The binder in this thread covers a patch of its target made mostly of one long helix, with the end of a neighbouring helix, the edge of a strand and a few loops around it. The patch is mixed: greasy side chains run along part of it, while glutamines, a serine and several positively charged residues fill the rest. The target is the MurNAc-LAA domain-containing protein from Biomaibacter acetigenes, and the binder is a 67-residue minibinder. Everything here is computed, not measured: a structure prediction model supplies the poses, and its own score for the interface, not a lab assay, settles how each change is labelled.

Target: MQAQEGFDRQGGYNKQSASGSFLSIHVNAERSSINTRGPMVFYFRGSDESSRLAGFLQRRLEEAYGSSGQKVKARKPISNSSLFLLCNTNVPGAIVELGFITNPQDRALLTTKEFQQKLSQHILYALKDYF

Starting binder: DDDDDEKFLLDEKSTVIAEIKIDDDTLTVTVTFVDKDGNSLTNTNTGDLDGDDDDVTYEETYTRKKV

In the starting model, the binder's I20, L27 and V29 lie over the target's L23, L124 and L127, and V16 and A18 cover I25. Along the same helix, the binder's N43, N45 and Y58 meet the more polar Q117, S120 and Q121. At the edges, E12 pairs with R31, D53 pairs with R60 and K128, and the backbones of D48 and G51 hydrogen-bond to K128. Each candidate below changes the baseline, meaning the best design so far, which at first is this starting binder.

**Candidate 1: V56Y**

V56 sits in a binder loop and packs against the target's L124 and Y125. The mutation swaps this small greasy side chain for a large aromatic one with a hydroxyl. Following V56Y, the complex with the target is predicted to be much less stable, and the baseline stays as it is. The model no longer settles on a placement it trusts, so there are no new contacts to read. A likely reason is size: tyrosine may simply be too big for the space valine fills.

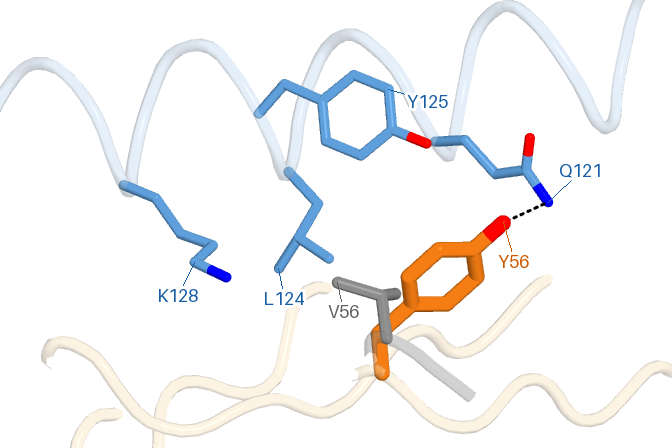
V56Y, with the old side chain in gray, the new one in orange and the target's Q121, L124, Y125 and K128 in blue. Throughout, dashed lines are the polar contacts of just the one model drawn; the text counts only contacts that most of the models share.

**Candidate 2: L9V**

L9 is in the loop near the start of the binder, where it rests on the target's T111. Valine keeps the greasy character but is shorter. L9V, when placed in the baseline, is predicted to shift binding unfavorably, so it is not kept. Again the model gives no dependable pose. The shorter side chain may fill the space beside T111 less well, though without a pose that is only an inference.

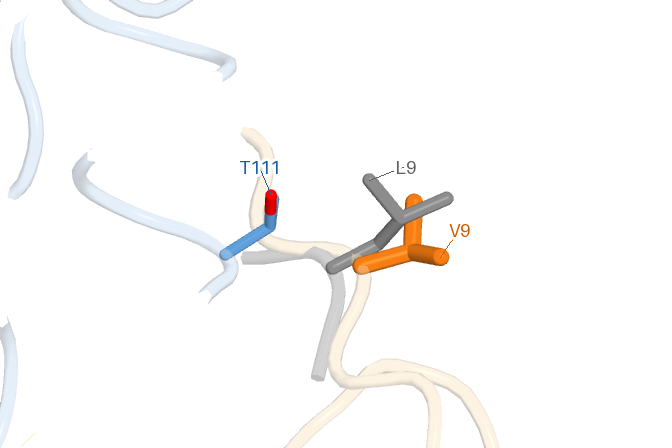
L9V beside the target's T111.

**Candidate 3: L10N**

Next door, L10 makes only light contact with the target's V27, I101, L110 and T111. The mutation puts a polar amide in place of the leucine. The predicted affinity of the L10N variant, set against the baseline, comes out about even, and the baseline is unchanged. N10 grazes I101 and T111 only, and elsewhere D53 loses its salt bridge with K128. Since L10 contributes only loose contacts to begin with, there is probably little here to lose.

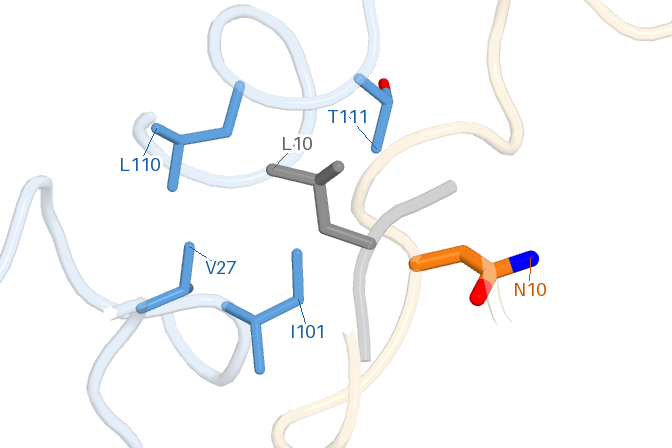
L10N, with the target's V27, I101, L110 and T111.

**Candidate 4: L27R**

L27 is on the binder's second strand, packed against the target's L124, L127 and K128. Arginine is longer and carries a positive charge. Following L27R, the complex is predicted to be less stable, and the mutation is dropped. No trustworthy pose comes back. The likely problem is a charged group placed against two leucines, with the positively charged K128 close by.

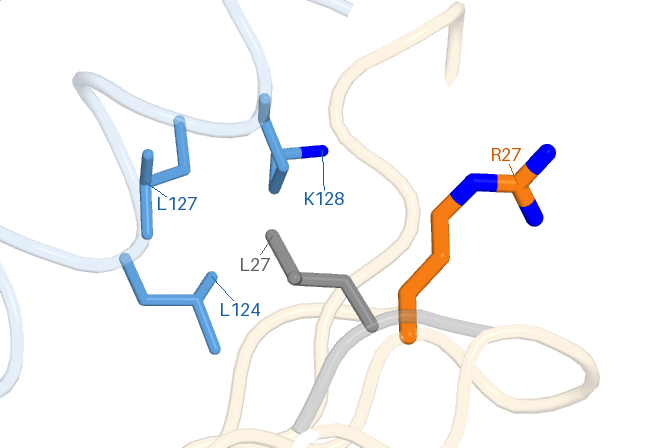
L27R laid onto the earlier design's pose, with the target's L124, L127 and K128.

**Candidate 5: T15P**

T15 is in the loop just before the first strand and has no steady contact with the target. Proline replaces it. T15P, when placed in the baseline, is predicted to shift binding favorably, and it becomes part of the new baseline. P15 does not touch the target either. Elsewhere F8 picks up packing on K113, and D53 loses its salt bridge with K128. The contacts don't account for the gain; proline's stiffer backbone may help hold the loop in shape.

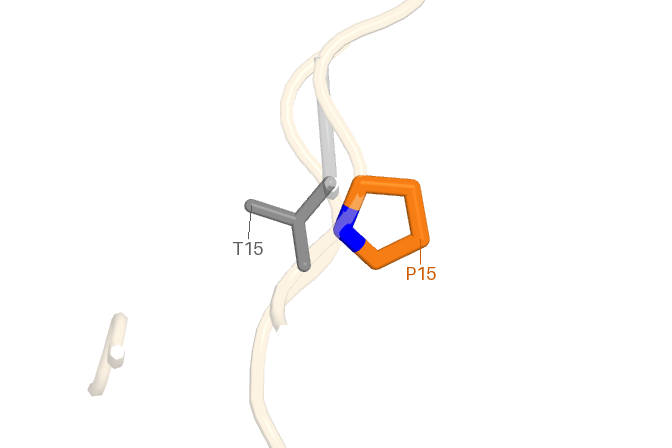
T15P in its loop, with no target residue close enough to be drawn.

**Candidate 6: I20M**

I20 is on the first strand, over the target's L23 and L127. Methionine is also greasy, but longer, more flexible and unbranched. The predicted affinity of the I20M variant, set against the baseline, comes out far behind, so I20 stays. M20 still packs on both L23 and L127, so the listed contacts do not explain so large a drop. The change of shape within a tight greasy layer is one possibility.

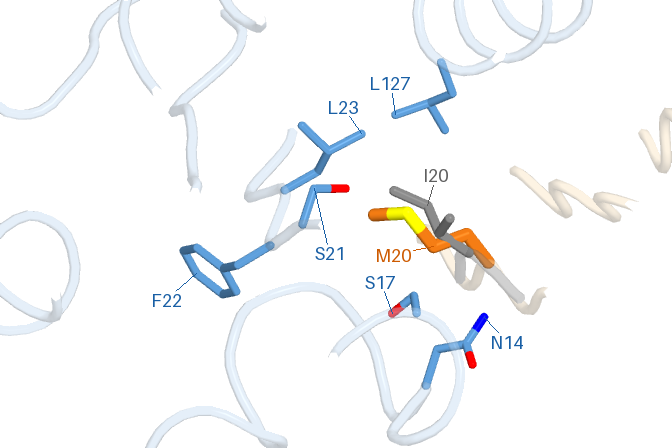
I20M, with the target's N14, S17, S21, F22, L23 and L127.

**Candidate 7: K7Q + F8V + F33T**

Three mutations arrive together. K7 packs on the target's T111. F8 packs on K113 and shares a backbone-to-backbone hydrogen bond with T111. F33, on the second strand, packs on L98 and Q116. Following K7Q + F8V + F33T, the complex is predicted to be much less stable, and all three are discarded. Q7 has no steady contact, V8 makes a hydrogen bond to Q116 through its backbone, and T33 keeps Q116, now with a hydrogen bond, but loses L98. V16 also loses its packing on L98. Two aromatic rings disappear at once, which plausibly thins the packing, but the trial can't say which mutation matters most.

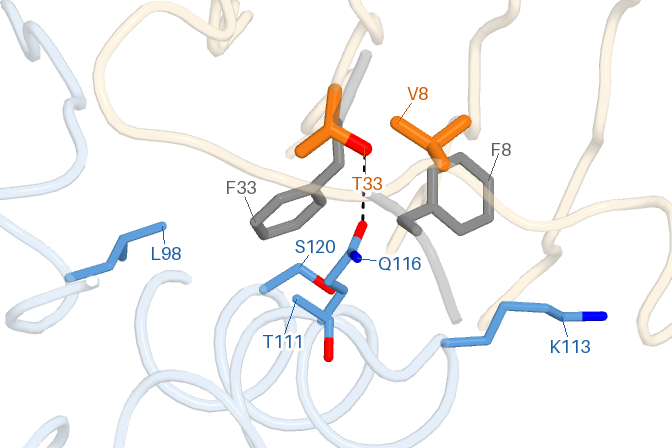
F8V and F33T, with the target's L98, T111, K113, Q116 and S120.

**Candidate 8: A18I + I22L + L49D**

A18 and I22 are both on the first strand, A18 against the target's I25 and I22 against F131. L49, in a loop, also packs on F131. The mutations enlarge the first, reshape the second and put a negative charge at the third. A18I + I22L + L49D, when placed in the baseline, is predicted to shift binding strongly in the unfavorable direction, and the baseline holds. The binder now sits in a different pose: I18 packs on L98 and L119, L22 packs on R107, and D49 has no steady contact. Swapping L49 for a charged residue probably costs the greasy contact with F131, but the blame can't be divided among the three.

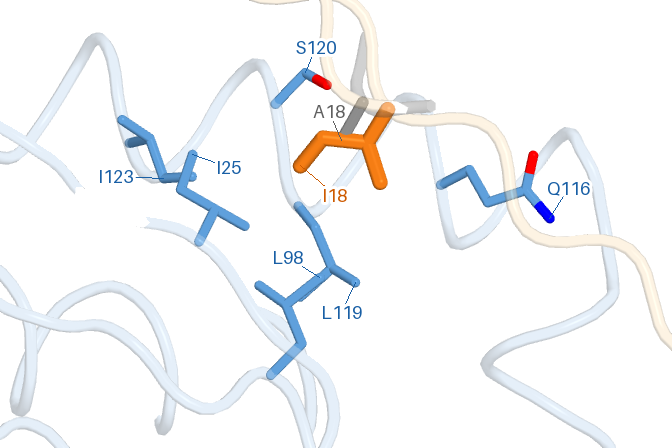
A18I, with the old binder laid onto the new pose and the target's I25, L98, Q116, L119, S120 and I123.

**Candidate 9: K7E + E12N + D48M**

K7 packs on the target's T111, E12 packs on A29 and forms a salt bridge with R31, and D48 hydrogen-bonds to K128 through its backbone. The predicted affinity of the K7E + E12N + D48M variant, set against the baseline, comes out behind, and none of the three is kept. E7 loses its steady contact. N12 still packs on A29 but has a hydrogen bond to R31 in place of the salt bridge. M48 keeps the backbone bond to K128. Losing the negative charge opposite R31 is a reasonable suspect, though the mutations are not tested apart.

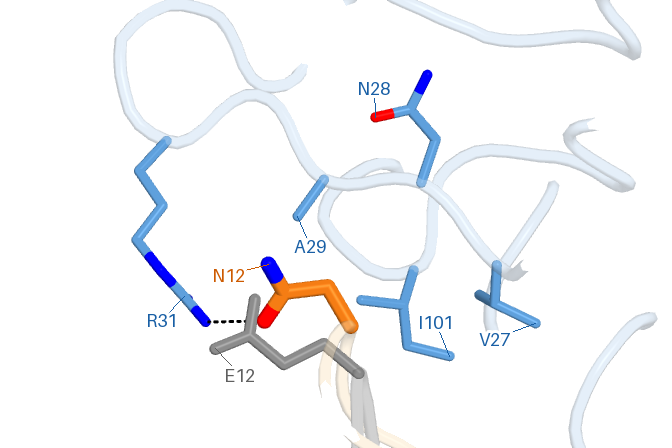
E12N, with the target's V27, N28, A29, R31 and I101.

**Candidate 10: N43R**

N43 is on the third strand, packed on the target's Q117 and S120. Arginine is much larger and positively charged. Following N43R, the complex is predicted to be less stable, and N43 stays. R43 packs on K113 and Q117, and its side chain hydrogen-bonds to the backbone of K113, but the contact with S120 is gone. F8 gains packing on Q116 while L41 loses it. Bringing a positive charge up to the positive K113 may offset the new hydrogen bond.

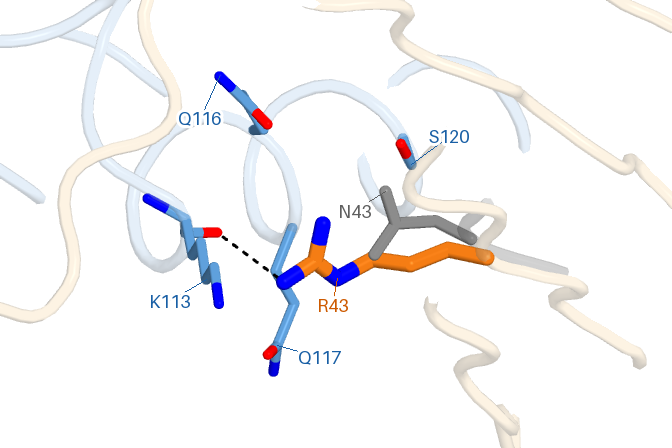
N43R, with the target's K113, Q116, Q117 and S120.

**Candidate 11: L27A**

This mutation returns to L27, which packs on the target's L124, L127 and K128, and cuts the side chain down to a single methyl group. L27A, when placed in the baseline, is predicted to shift binding unfavorably, so the leucine remains. A27 only just reaches L124. Nearby, V29 gains packing on I123 and L49 on K128, while V56 loses Y125. The simplest reading is that alanine is too small to cover the greasy surface that leucine covers.

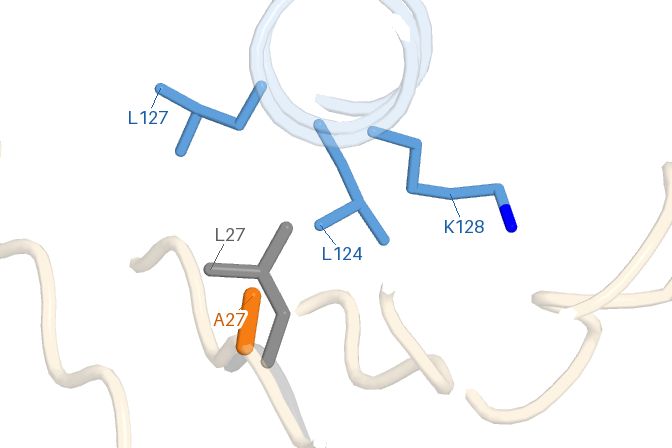
L27A, with the target's L124, L127 and K128.

**Candidate 12: L27F**

The same leucine, with the same three neighbours on the target, now becomes a phenylalanine: still greasy, but bulkier and aromatic. The predicted affinity of the L27F variant, set against the baseline, comes out far behind, and the baseline does not move. The model finds no pose it can stand behind. The ring is probably too bulky for a space that suits leucine.

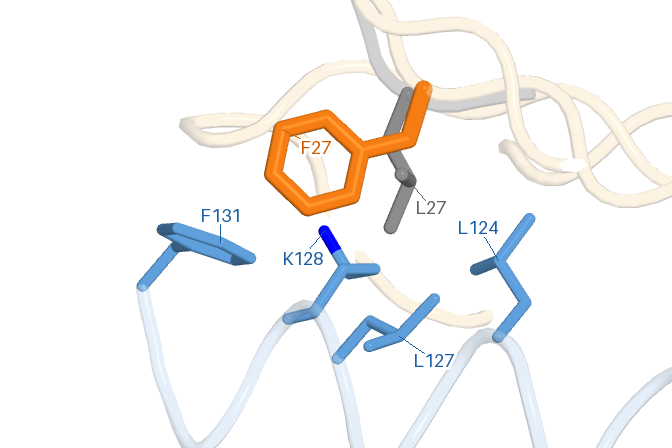
L27F, with the target's L124, L127, K128 and F131.

**Candidate 13: V16I + V31I + N43H**

V16, on the first strand, packs on the target's I25 and L98. V31, on the second, packs on S120, and N43, on the third, packs on Q117 and S120. Two valines grow by one carbon each, and the asparagine becomes a histidine. Following V16I + V31I + N43H, the complex is predicted to be more stable, and all three join the baseline. I16 packs on I25 and H26, I31 reaches I25 and I123 as well as S120, and H43 adds packing on Q116 and a hydrogen bond to it. N45 gains a hydrogen bond to S120, and E60 a salt bridge with K113. Some packing is lost from F8, L41 and V56. The wider contact probably helps, but the gain belongs to the set, not to any one member.

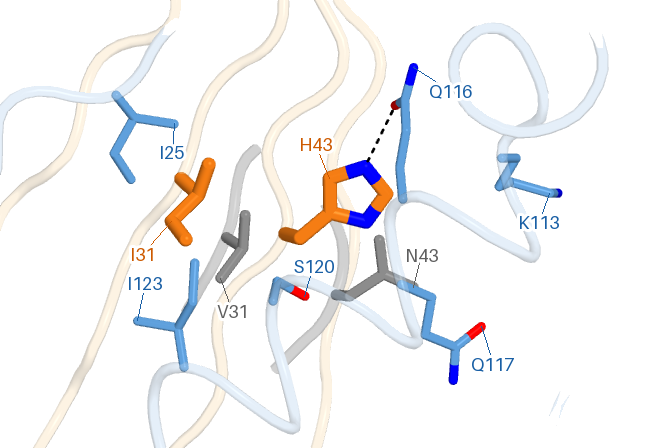
N43H and V31I, with the target's I25, K113, Q116, Q117, S120 and I123.

**Candidate 14: H43P**

H43 now packs on the target's Q116, Q117 and S120 and hydrogen-bonds to Q116. Proline takes its place in the middle of the third strand. H43P, when placed in the baseline, is predicted to shift binding strongly in the unfavorable direction, and H43 is retained. No reliable pose is returned. Proline fits poorly into most strands because it lacks a backbone N-H, and that is the likely trouble.

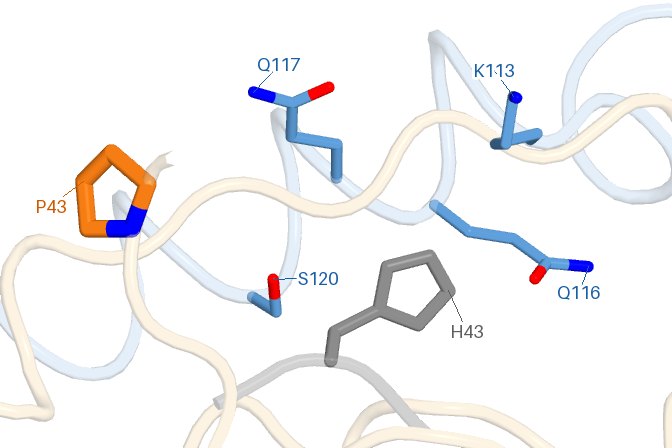
H43P laid onto the earlier design's pose, with the target's K113, Q116, Q117 and S120.

**Candidate 15: L41R**

L41, also on the third strand, packs on the target's K113. The mutation trades a greasy side chain for a long, positively charged one. The predicted affinity of the L41R variant, set against the baseline, comes out ahead, and R41 enters the baseline. R41 still packs on K113 and adds a hydrogen bond to Q116, while E60 loses its salt bridge with K113. The likely benefit is that arginine can hydrogen-bond to Q116, which leucine's side chain cannot do.

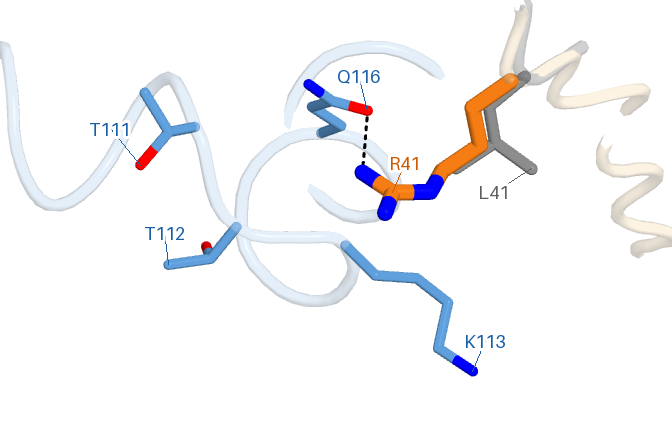
L41R, with the target's T111, T112, K113 and Q116.

**Candidate 16: A18F + R41L + Y58F**

A18 packs on the target's I25, R41 packs on K113 and hydrogen-bonds to Q116, and Y58, on the fourth strand, packs on Q117. Here A18 gains a large ring, R41 goes back to leucine, and Y58 loses its hydroxyl. Following A18F + R41L + Y58F, the complex is predicted to be less stable, and the baseline stands. F18 packs on L23 and I25, L41 keeps only K113, and F58 still packs on Q117. H43 and N45 each gain a hydrogen bond to Q117, while N45 loses the one to S120. Losing R41's bond to Q116 may contribute, but the three changes can't be separated.

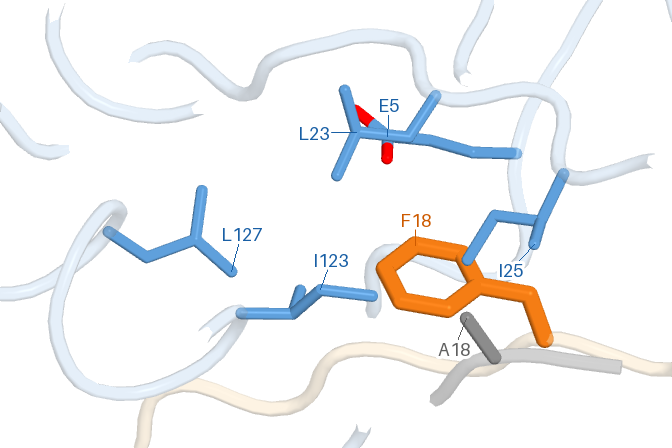
A18F, with the target's E5, L23, I25, I123 and L127.

**Candidate 17: H43S + D48Y + D53M**

H43 packs on the target's Q116, Q117 and S120 and hydrogen-bonds to Q116. D48 bonds to K128 through its backbone, and D53 forms a salt bridge with R60 and packs on Y125. H43S + D48Y + D53M, when placed in the baseline, is predicted to shift binding unfavorably, so all three are set aside. S43 makes only slight contact with Q117 and S120. Y48 keeps the backbone bond, and M53 packs on Y125 and K128 without the salt bridge. R41's side chain gains a hydrogen bond to the backbone of T111, and N45 loses its bond to S120. The smaller serine and the missing charge opposite R60 both look costly, with no way to weigh one against the other.

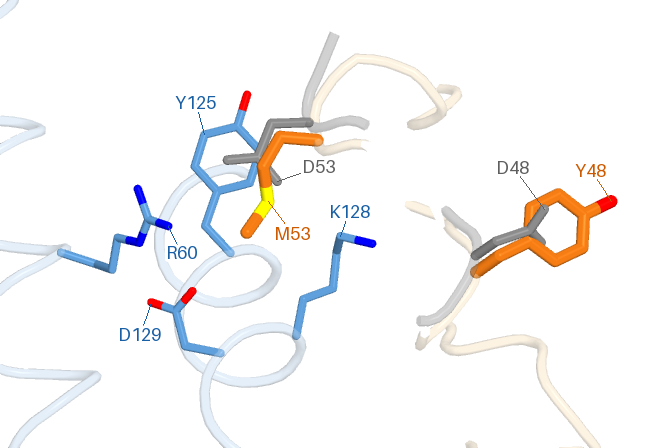
D53M and D48Y, with the target's R60, Y125, K128 and D129.

**Candidate 18: N45S + G51R + E60L**

N45 hydrogen-bonds to the target's S120 and packs on Q121 and L124. G51 bonds to K128 through its backbone, and E60 packs on K113. The predicted affinity of the N45S + G51R + E60L variant, set against the baseline, comes out far behind, and none is carried forward. The pose shifts. S45 keeps S120 and L124 and its side chain bonds to the backbone of Q121, but R51 and L60 have no steady contact. D53 loses both R60 and Y125, and H43 trades S120 for K113, while R41 gains a bond to the backbone of T111. A positive arginine near K128 is a plausible irritant, though this is a joint result.

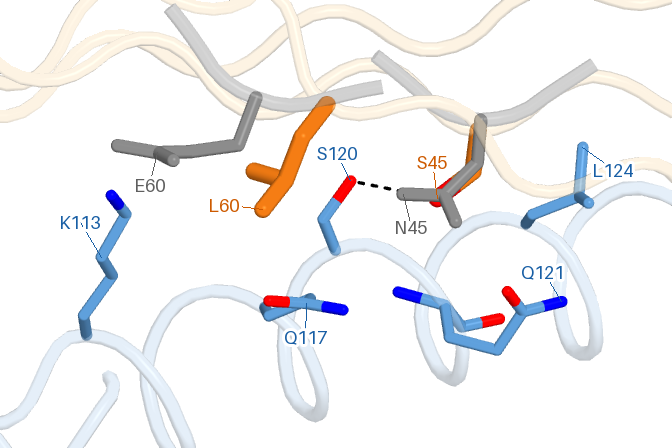
N45S and E60L, with the target's K113, Q117, S120, Q121 and L124.

**Candidate 19: A18V + D35N + Y58V**

A18 packs on the target's I25 and Y58 on Q117, while D35, on the second strand, has no steady contact. Following A18V + D35N + Y58V, the complex is predicted to be about equally stable, and the baseline stays. V18 packs on L23 as well as I25, V58 still packs on Q117, and N35 touches nothing steadily. E19 gains a salt bridge with K15, I31 regains I25, and N45 loses its hydrogen bond to S120. These gains and losses may roughly cancel.

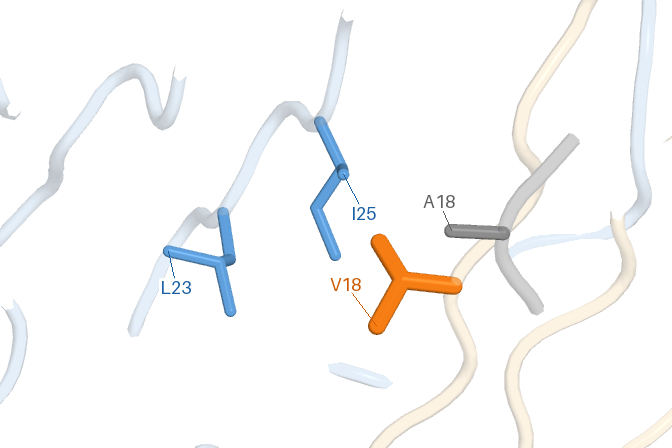
A18V, with the target's L23 and I25.

**Where the design ends up**

The best design overall is the baseline after L41R: the starting binder plus T15P, V16I, V31I, L41R and N43H. It is predicted to be far better than the start, with a confidently modelled interface.

Final binder: DDDDDEKFLLDEKSPIIAEIKIDDDTLTVTITFVDKDGNSRTHTNTGDLDGDDDDVTYEETYTRKKV

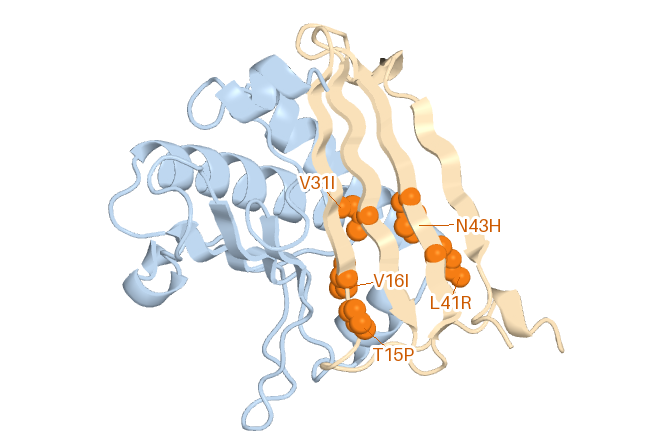
The whole final complex, with the target in pale blue, the binder in pale orange and the side chains that differ from the start as orange spheres.

**What this target wants from a binder**

The predictions favor a greasy centre with a close fit. Position 27 is the clearest case: leucine over L124, L127 and K128 outranks arginine, alanine and phenylalanine, so both size and greasiness seem to matter. Position 20 favors isoleucine over methionine, and position 56 favors valine over tyrosine. Isoleucines at 16 and 31 suit the area around I25, but they are tested only together with N43H. Position 18 is less certain, because its larger replacements always come with other changes, and the set containing valine comes out about even.

Facing K113, Q116, Q117 and S120, the predictions favor side chains that can pack and hydrogen-bond. Arginine at 41 beats leucine when tested alone. At 43, histidine is in the best design, while arginine falls short of asparagine and proline falls far short of histidine. Position also matters for charge: arginine helps at 41 but not at 43, although both touch K113.

Around the edge, acids at 12 and 53 match R31 and R60. The sets that remove them rank worse, which supports keeping them without proving either one essential. The backbone bonds from 48 and 51 to K128 also look worth preserving. Two changes at 48 leave that bond intact, whereas arginine at 51 loses it, in a set that ranks far worse.

Things to avoid, then, are charge or excess bulk in the greasy centre, proline inside the third strand, and large bundles of changes at contact positions. Proline at 15, in a loop away from the target, is a reminder that a residue need not touch the target to improve the prediction.